# Mutating a minibinder against a Hoeflea UrcA family protein

The target is a UrcA family protein from Hoeflea, and the sequence shown may be a single domain of it. The site runs along its helical N-terminal region and takes in a helix end and loop nearer the C-terminus.

Target sequence: MKKLIAATALATLFATSAFAEGVQEYNRTAMETMAEGDTAVVDIMMDAEGNDREDADFQARWDAATPEQQAKLRDTCARGIEEKVEFSETGAARCKIVTEN

Starting minibinder, 87 residues: GLEELKKRQKKLKERLDKAIEKDDVEDVVDIAKEYQILIQGYKKYLRLVRQGKLSKEESYEVVHAVNLLFRTYKKLKKYLEEVAASN

Structure prediction before any mutation:
């Protein structure tokens, strides 16, 4: 019985768009906060809705960014790590890359 | 307000820890529904942060509170995954 209850909850509650939308809005908001409002820098990582860029799109935007924009994104990521802001798995991996690891 | 959401979140975290300890799966599911309501309540404050209508300190406070909420929600989901996979 416990097994069925847990499986049903996973199939219904955790598949809801409400949770996914909350995560996306948090993801964008957190990054914008760490970037001190510099949305152009955050746009390298994700769209305005908080969806992470596809890998190729991220790479292209990063490569096209000026050294100043790259430095600002590194600072944004470093601040997020220092403040223990939880990014998406993709965002965390990208922040690790841009901060030299 | 924000303080009320934070108080509700703290109480739910305490309730969740007890429910997991007692292996009370039905209560964990009820708690999950309450977390979904909290997420909706926090959306207002996340929007205010993006609009620049909160101070820097208030913005960090909102981001921190929502981060803790998502960490706890992940713990809850992991528990349910373990129960569903158990024999």
């Amino acid at each position: 019985m416990k097994k069925l209850i847990a499986a049903t909850a996973l199939a219904t509650l955790f598949a809801t768009s409400a949770f996914a939308e909350g995560v996306q809005e948090y993801n964008r908001t957190a990054m914008e906060t760490m970037a001190e409002g510099d949305t152009a820098v955050v746009d390298i990582m994700m769209d305005a809705e908080g969806n992470d860029r596809e890998d190729a799109d991220f790479q292209a935007r990063w490569d096209a960014a000026t050294p100043e924009q790259q430095a600002k994104l590194r600072d944004t990521c470093a601040r997020g790590i220092e403040e223990k802001v939880e990014f998406s798995e993709t965002g965390a991996a990208r922040c690790k890359i841009v901060t030299e690891n | 307000g924000l303080e009320e959401l934070k108080k509700r979140q703290k109480k739910l975290k305490e309730r969740l820890d007890k429910a997991i300890e007692k292996d009370d799966v039905e209560d964990v599911v009820d708690i999950a529904k309450e977390y979904q309501i909290l997420i909706q309540g926090y959306k207002k404050y996340l929007r205010l942060v993006r609009q620049g209508k909160l101070s820097k300190e208030e913005s960090y406070e909102v981001v921190h509170a929502v981060n803790l909420l998502f960490r706890t929600y992940k713990k809850l989901k992991k528990y349910l995954e373990e129960v569903a996979a158990s024999n």

All structures and binding effects here are calculated estimates that only experiments could confirm. Each design mutates the binder and is compared with the parent sequence, meaning the best design up to that point.

## Design 1: p.Lys7Asn/p.Leu46Asp/p.Val83Ile

What happens with a mutation in each of the binder's helices?

Result: The design is predicted to bind far worse, and no reliable complex emerges. In the parent sequence, Leu46 rests against target Glu25, Tyr26 and Thr29, where aspartate would plausibly lose nonpolar contact and repel the glutamate. Binder Val83 meets target Lys2 and Ala6, while Lys7 has no lasting contact. Their effects cannot be separated.

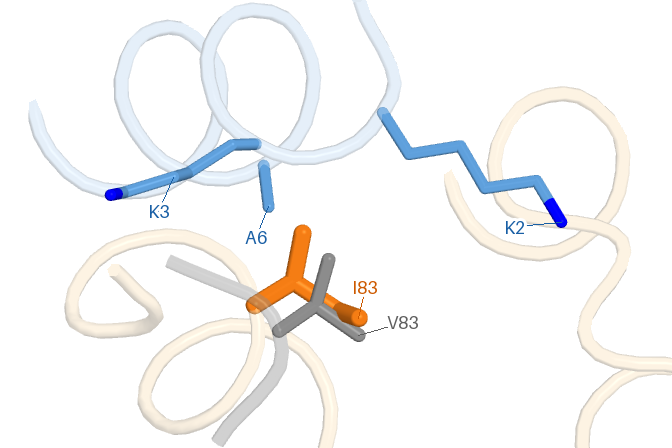
Binder p.Val83Ile is overlaid on the parent pose near target Lys2, Lys3 and Ala6, with the old side chain gray, the new one orange and target residues blue. The close-ups each come from a single predicted structure, whose polar contacts are dashed; some don't hold up in repeat predictions, and the text doesn't count them.

## Design 2: p.Leu46Glu/p.Arg47Lys/p.Phe70Ser

What if two hydrophobic residues become polar and an arginine becomes lysine?

Result: The modelled interaction gets much weaker, and the binder's placement becomes uncertain. Serine probably cannot fill the space Phe70 occupies against target Phe19, Gly22, Val23 and Tyr26. Glu46 would also put an acid near target Glu25, which Arg47 only grazes. No single mutation can be blamed.

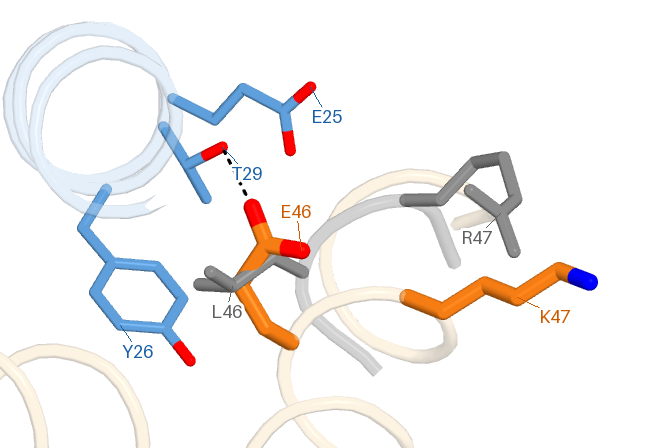
Binder p.Leu46Glu/p.Arg47Lys is shown with target Glu25, Tyr26 and Thr29.

## Design 3: p.Lys33Leu

How does leucine compare with lysine here on helix 2?

Result: Predicted binding is about the same, so the starting design remains the parent sequence. Both side chains lie against target Leu13, suggesting that lysine's hydrocarbon stem already supplies the contact leucine offers.

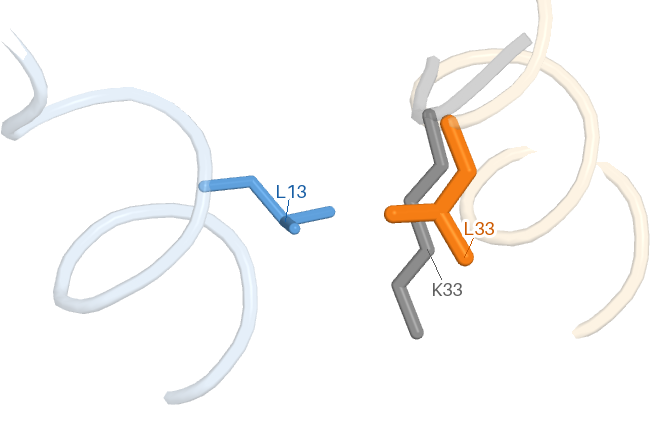
Binder p.Lys33Leu appears beside target Leu13.

## Design 4: p.Ile39Met/p.Lys43Arg/p.Ser59Asp

What do methionine and arginine on helix 2 do alongside aspartate on helix 3?

Result: The design is predicted to bind better and becomes the parent sequence. Met39 keeps isoleucine's contact with target Phe19 and also reaches Gly22. Arg43 retains lysine's salt bridge to target Glu21, adds one to Glu25 and lies against Gly22. Position 59 only skims target Thr33 either way. Methionine's flexible reach and arginine's broad charged group may explain the gain, though neither is tested alone.

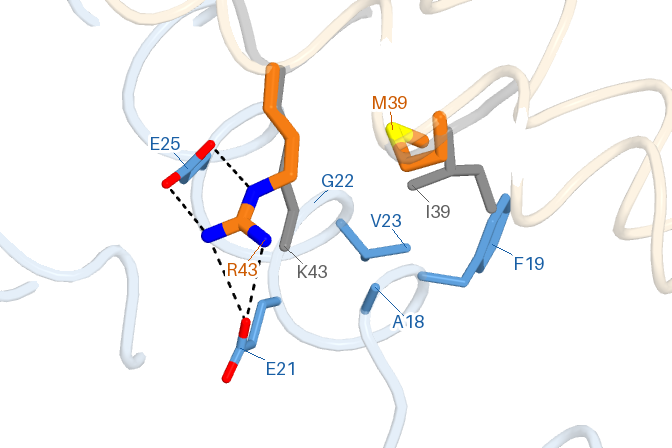
Binder p.Ile39Met/p.Lys43Arg is drawn with target Phe19, Glu21, Gly22 and Glu25.

## Design 5: p.Glu26Trp/p.Gln36Ser/p.Val83Asp

What follows from introducing a bulky ring, a small hydroxyl side chain and an acid?

Result: The predicted effect is neutral, and the mutations are not kept. Trp26 adds target Ala6 to the existing Ile5 contact, while Ser36 loses glutamine's hydrogen bond to the target's Leu13 backbone. Position 83 moves from target Lys2 and Ala6 to Lys3. Gains and losses may cancel.

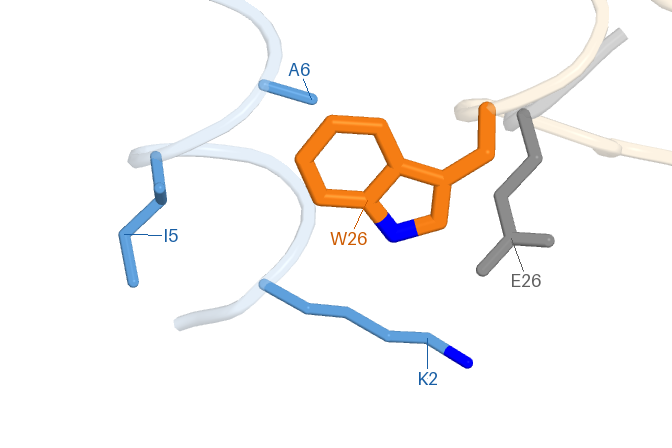
Binder p.Glu26Trp is shown near target Lys2, Ile5 and Ala6.

## Design 6: p.Val25Lys/p.Val63Ser/p.Arg71Met

What if two valines turn polar while an arginine turns nonpolar?

Result: The design is predicted to bind far more weakly, with no dependable bound arrangement. In the parent sequence, Val25 sits against target Lys2, Ile5 and Ala6, and Val63 against target Ala30 and Thr33. Arg71 bonds to the target's Lys84 backbone and pairs with its Glu86. Lost packing, lost polar bonds and repulsion from target Lys2 could all contribute.

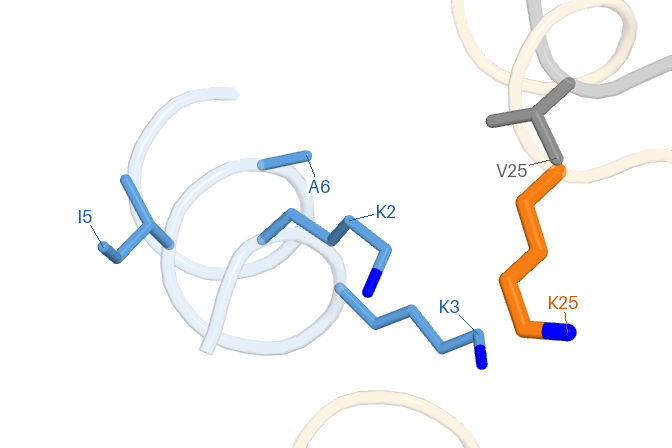
Binder p.Val25Lys appears with target Lys2, Lys3, Ile5 and Ala6.

## Design 7: p.Leu76Ile

Does moving a side-chain branch on helix 3 matter?

Result: The modelled interaction is essentially unchanged, and the parent sequence stays. Both isomers present a similar nonpolar surface to target Phe14.

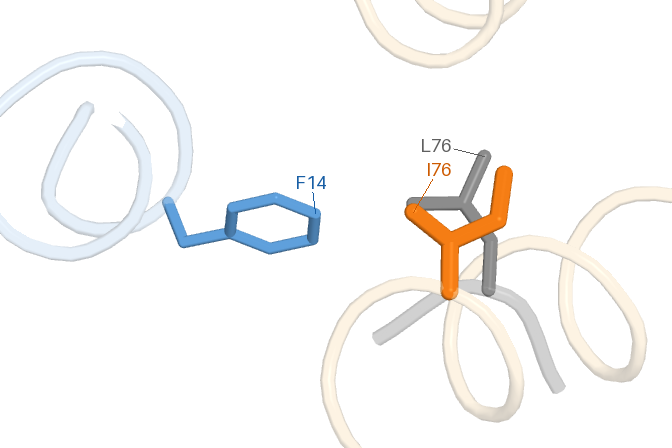
Binder p.Leu76Ile is drawn beside target Phe14.

## Design 8: p.Tyr35Leu/p.Arg47Lys/p.Ser86Asp

How does the binder respond to two helix 2 mutations and an acid in its tail?

Result: Predicted binding holds about level, and nothing is carried forward. Position 35 hardly reaches target Phe19 in either form. Lys47 loses arginine's salt bridge to target Glu25, and Asp86 leans on target Lys3 without serine's backbone hydrogen bond. Those bonds seem dispensable in this combination.

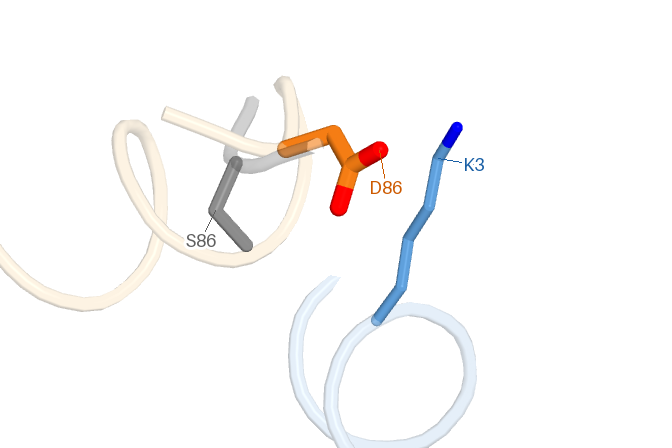
Binder p.Ser86Asp is shown with target Lys3.

## Design 9: p.Tyr73Gln/p.Leu76Ile

What happens when glutamine at 73 accompanies isoleucine at 76?

Result: The pair is predicted to boost binding greatly, and both mutations enter the parent sequence. Tyr73 contacts target Phe14 and Phe19, whereas Gln73 here contacts only Phe19. Ile76 stays on target Phe14, and binder Phe70 regains contact with target Phe19. Since p.Leu76Ile alone is neutral, p.Tyr73Gln appears decisive, at least alongside it. A slimmer side chain may relieve crowding among the rings, but the contacts do not explain so large a gain.

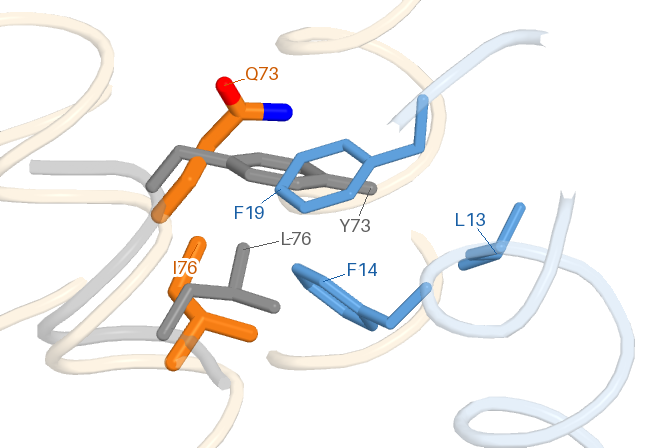
Binder p.Tyr73Gln/p.Leu76Ile appears with target Leu13, Phe14 and Phe19.

## Design 10: p.Lys10Glu/p.Leu80Ala

What comes of a charge reversal on helix 1 with alanine on helix 3?

Result: The predicted effect is strongly negative. Position 10 makes no persistent contact in either form. Leu80 meets target Ala6 and Leu10, while Ala80 meets target Ala7 and Leu10, and binder Asp23 and Val25 slip from target Lys2 to Lys3. Lost hydrophobic bulk is the likelier cause, although it is not isolated.

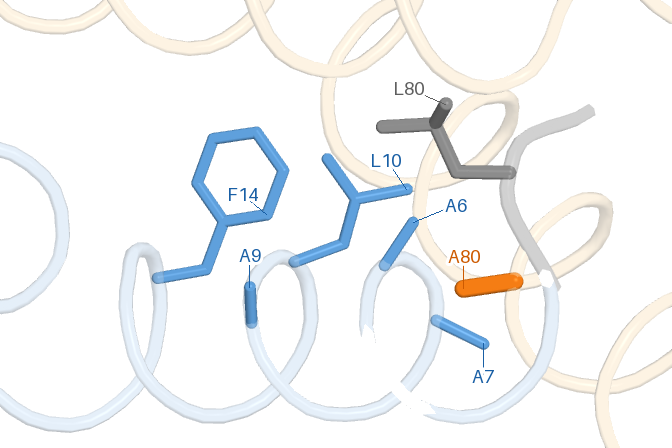
Binder p.Leu80Ala is drawn among target Ala6, Ala7, Leu10 and Phe14.

## Design 11: p.Ser86Ala

How does alanine compare with serine in the binder's tail?

Result: The design is predicted to bind worse. The backbone hydrogen bond to target Lys3 survives, so the local contacts offer no explanation. Farther away, binder Asn67 loses contact with target Tyr26 and Val85, for unclear reasons.

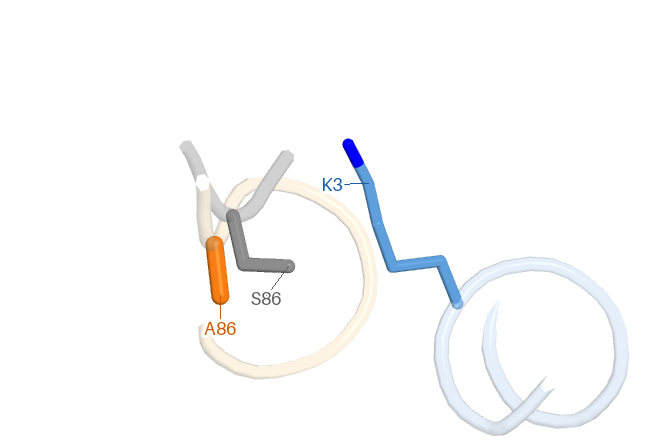
Binder p.Ser86Ala is shown beside target Lys3.

## Design 12: p.Gln36Ala

What does alanine do in place of this helix 2 glutamine?

Result: The mutation is predicted to diminish binding sharply. Gln36 only brushes target Leu13 in the parent sequence, and Ala36 settles against target Phe19, which does not account for the drop. Glutamine's hydrogen bond to the target backbone in earlier models might matter, yet design 5 loses it, amid other mutations, at no net cost.

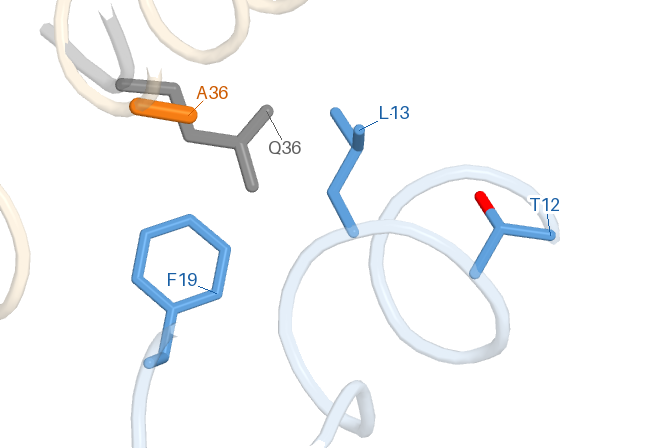
Binder p.Gln36Ala appears near target Thr12, Leu13 and Phe19.

## Design 13: p.Asp59Ser/p.Val66Leu/p.Lys77Glu

What if helix 3 takes back its serine and acquires leucine and glutamate?

Result: The modelled interaction gets weaker. Position 59 still skims target Thr33, position 66 still meets target Tyr26, and position 77 still lies on target Phe14. With the same partners throughout, the cause is unresolved.

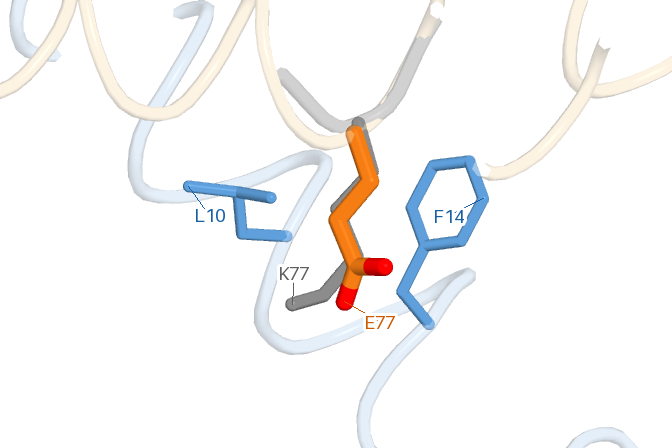
Binder p.Lys77Glu is drawn with target Leu10 and Phe14.

## Design 14: p.Leu46Thr/p.Tyr60Glu/p.Ala84Trp

How do two smaller polar residues fare together with a new tryptophan?

Result: The design is predicted to bind much worse. Leu46 rests on target Glu25 and Thr29, but Thr46 scarcely reaches the latter. Glu60 gives up tyrosine's contacts with target Thr33, Met34 and Glu83. Trp84 adds target Lys3 to the Ala7 contact, but any benefit seems outweighed by the lost packing.

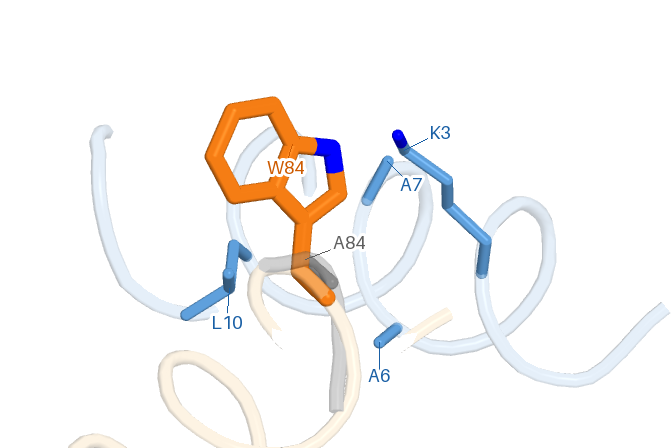
Binder p.Ala84Trp is shown with target Lys3, Ala6, Ala7 and Leu10.

## Design 15: p.Leu46Phe/p.Tyr60Phe/p.Ile76Glu

What is the effect of two phenylalanines and a glutamate?

Result: The predicted effect is negative, and the binder shifts on the target. Position 46 leaves target Glu25 and Thr29 for Phe19, Gly22, Val23 and Tyr26. Position 60 leaves target Thr33, Met34 and Glu83 for Lys84 and Glu86. Glu76 stays on target Phe14, an unlikely partner for a charge. Any of these could contribute.

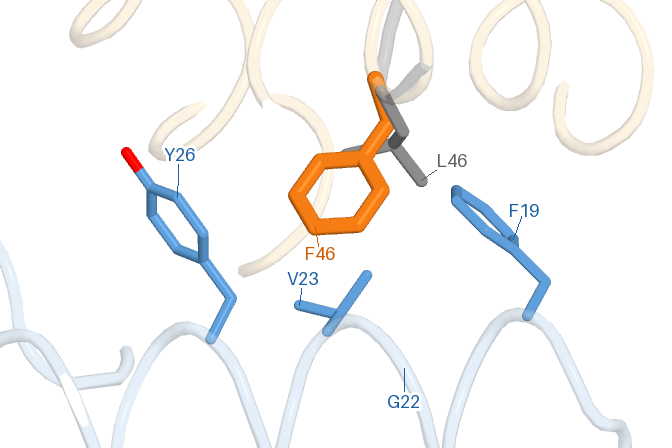
Binder p.Leu46Phe appears with target Phe19, Gly22, Val23 and Tyr26, with the parent binder overlaid on the new pose.

## Design 16: p.Phe70Ile

How does a branched aliphatic residue compare with the ring at 70?

Result: The design is predicted to bind more tightly and replaces design 9 as the parent sequence. Ile70 keeps target Phe19, Val23 and Tyr26, exchanging Gly22 for Glu86. Binder Met39 now reaches target Gly22, and binder Gln36 meets target Phe19. A more compact residue that remains hydrophobic may let its neighbours settle closer.

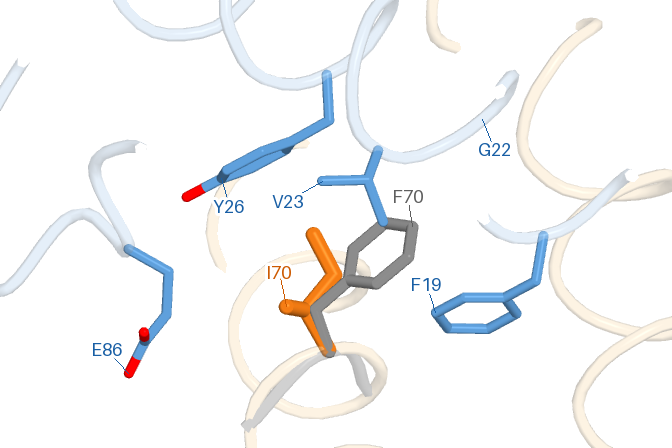
Binder p.Phe70Ile is drawn among target Phe19, Gly22, Val23, Tyr26 and Glu86.

## Design 17: p.Leu46Phe/p.Tyr60Lys

What happens when phenylalanine at 46 is paired with lysine at 60?

Result: The modelled interaction gets far weaker, and the binder again changes position. Phe46 abandons target Glu25 and Thr29 to lie on Phe19, Val23 and Tyr26. Lys60 trades tyrosine's partners for target Lys84, a like charge. Both shifted designs contain Phe46, hinting that the ring displaces the binder, but both also replace Tyr60.

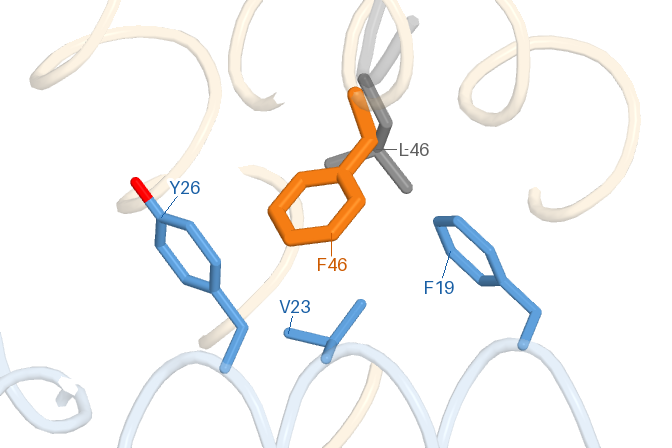
Binder p.Leu46Phe is shown with target Phe19, Val23 and Tyr26, with the parent binder superimposed on the new pose.

## Design 18: p.Tyr35Phe/p.Asn67His/p.Leu69Ala

What does histidine at 67 do alongside two trimmed side chains?

Result: The design is predicted to bind more weakly. His67 hydrogen-bonds to target Tyr26 but lacks asparagine's bonds to the target backbone at Lys84 and Glu86. Ala69 loses leucine's contact with target Phe19, and position 35 loses its faint one. Poorer loop anchoring and a less covered ring are both plausible causes.

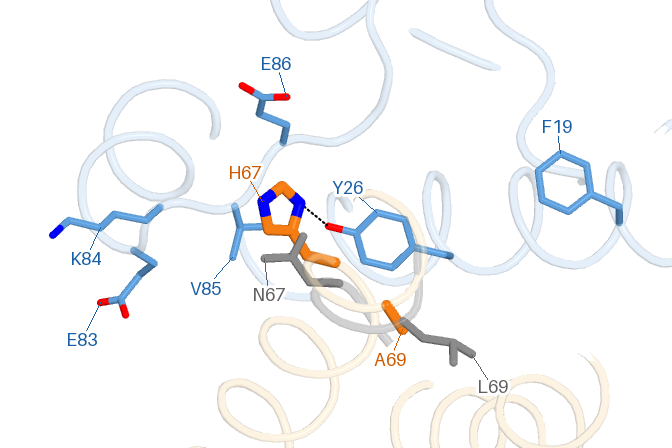
Binder p.Asn67His/p.Leu69Ala appears with target Phe19, Tyr26, Lys84, Val85 and Glu86.

## Design 19: p.Gln40Tyr

Does an aromatic residue at 40 make a difference?

Result: Predicted binding is about unchanged, so the parent sequence stands. Gln40 hydrogen-bonds to the target's Ala18 backbone, whereas Tyr40 finds no stable partner, suggesting that this bond contributes little.

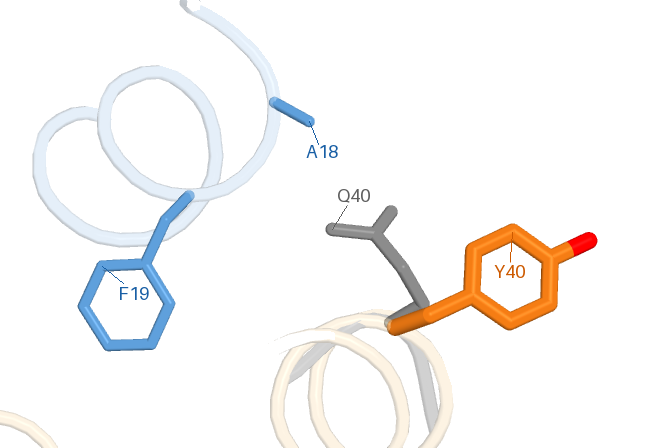
Binder p.Gln40Tyr is drawn near target Ala18 and Phe19.

## The final sequence: p.Ile39Met/p.Lys43Arg/p.Ser59Asp/p.Phe70Ile/p.Tyr73Gln/p.Leu76Ile

Design 16 is the best overall, adding its mutation to those of designs 4 and 9. It is predicted to bind far better than the start, with a confidently modelled interface.

Final sequence: GLEELKKRQKKLKERLDKAIEKDDVEDVVDIAKEYQILMQGYRKYLRLVRQGKLSKEEDYEVVHAVNLLIRTQKKIKKYLEEVAASN

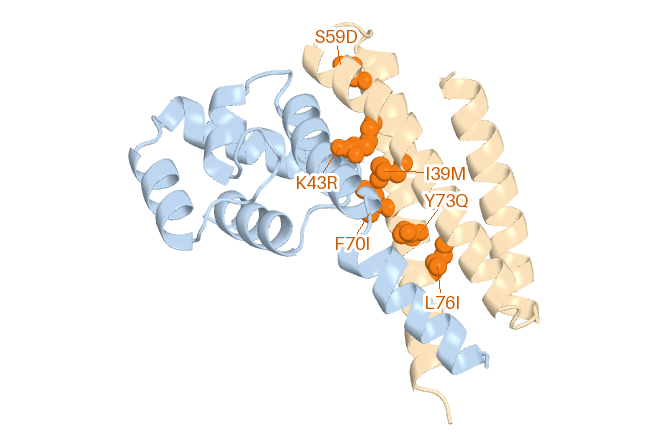
The final complex shows the target in pale blue and the binder in pale orange, with side chains that differ from the start as orange spheres.

## What does this target want from a binder?

The predictions favor a largely nonpolar face on binder helices 2 and 3. Val25, Ile76 and Leu80 cover the target's N-terminal stretch through Phe14, while Met39, Leu69 and Ile70 surround target Phe19. Near that ring, slimmer side chains are preferred to aromatics: isoleucine at 70 and glutamine at 73. Leu46, Tyr60 and Val63 cover the target from Glu25 to Met34, and they appear to need a medium aliphatic, a tyrosine and a small nonpolar side chain respectively, although the evidence comes from combined mutations.

Around this face, the favored design pairs binder Arg43 with target Glu21 and Glu25, binder Arg71 and Lys74 with target Glu86, and binder Asp23 with target Lys2. The amides of binder Gln36 and Asn67 bond to the target backbone.

The predictions argue against alanine at binder positions 36 and 86, and probably at 80. They also disfavor combinations that put acidic, small polar or aromatic residues at 46, replace Tyr60, or make Val25 and Val63 polar.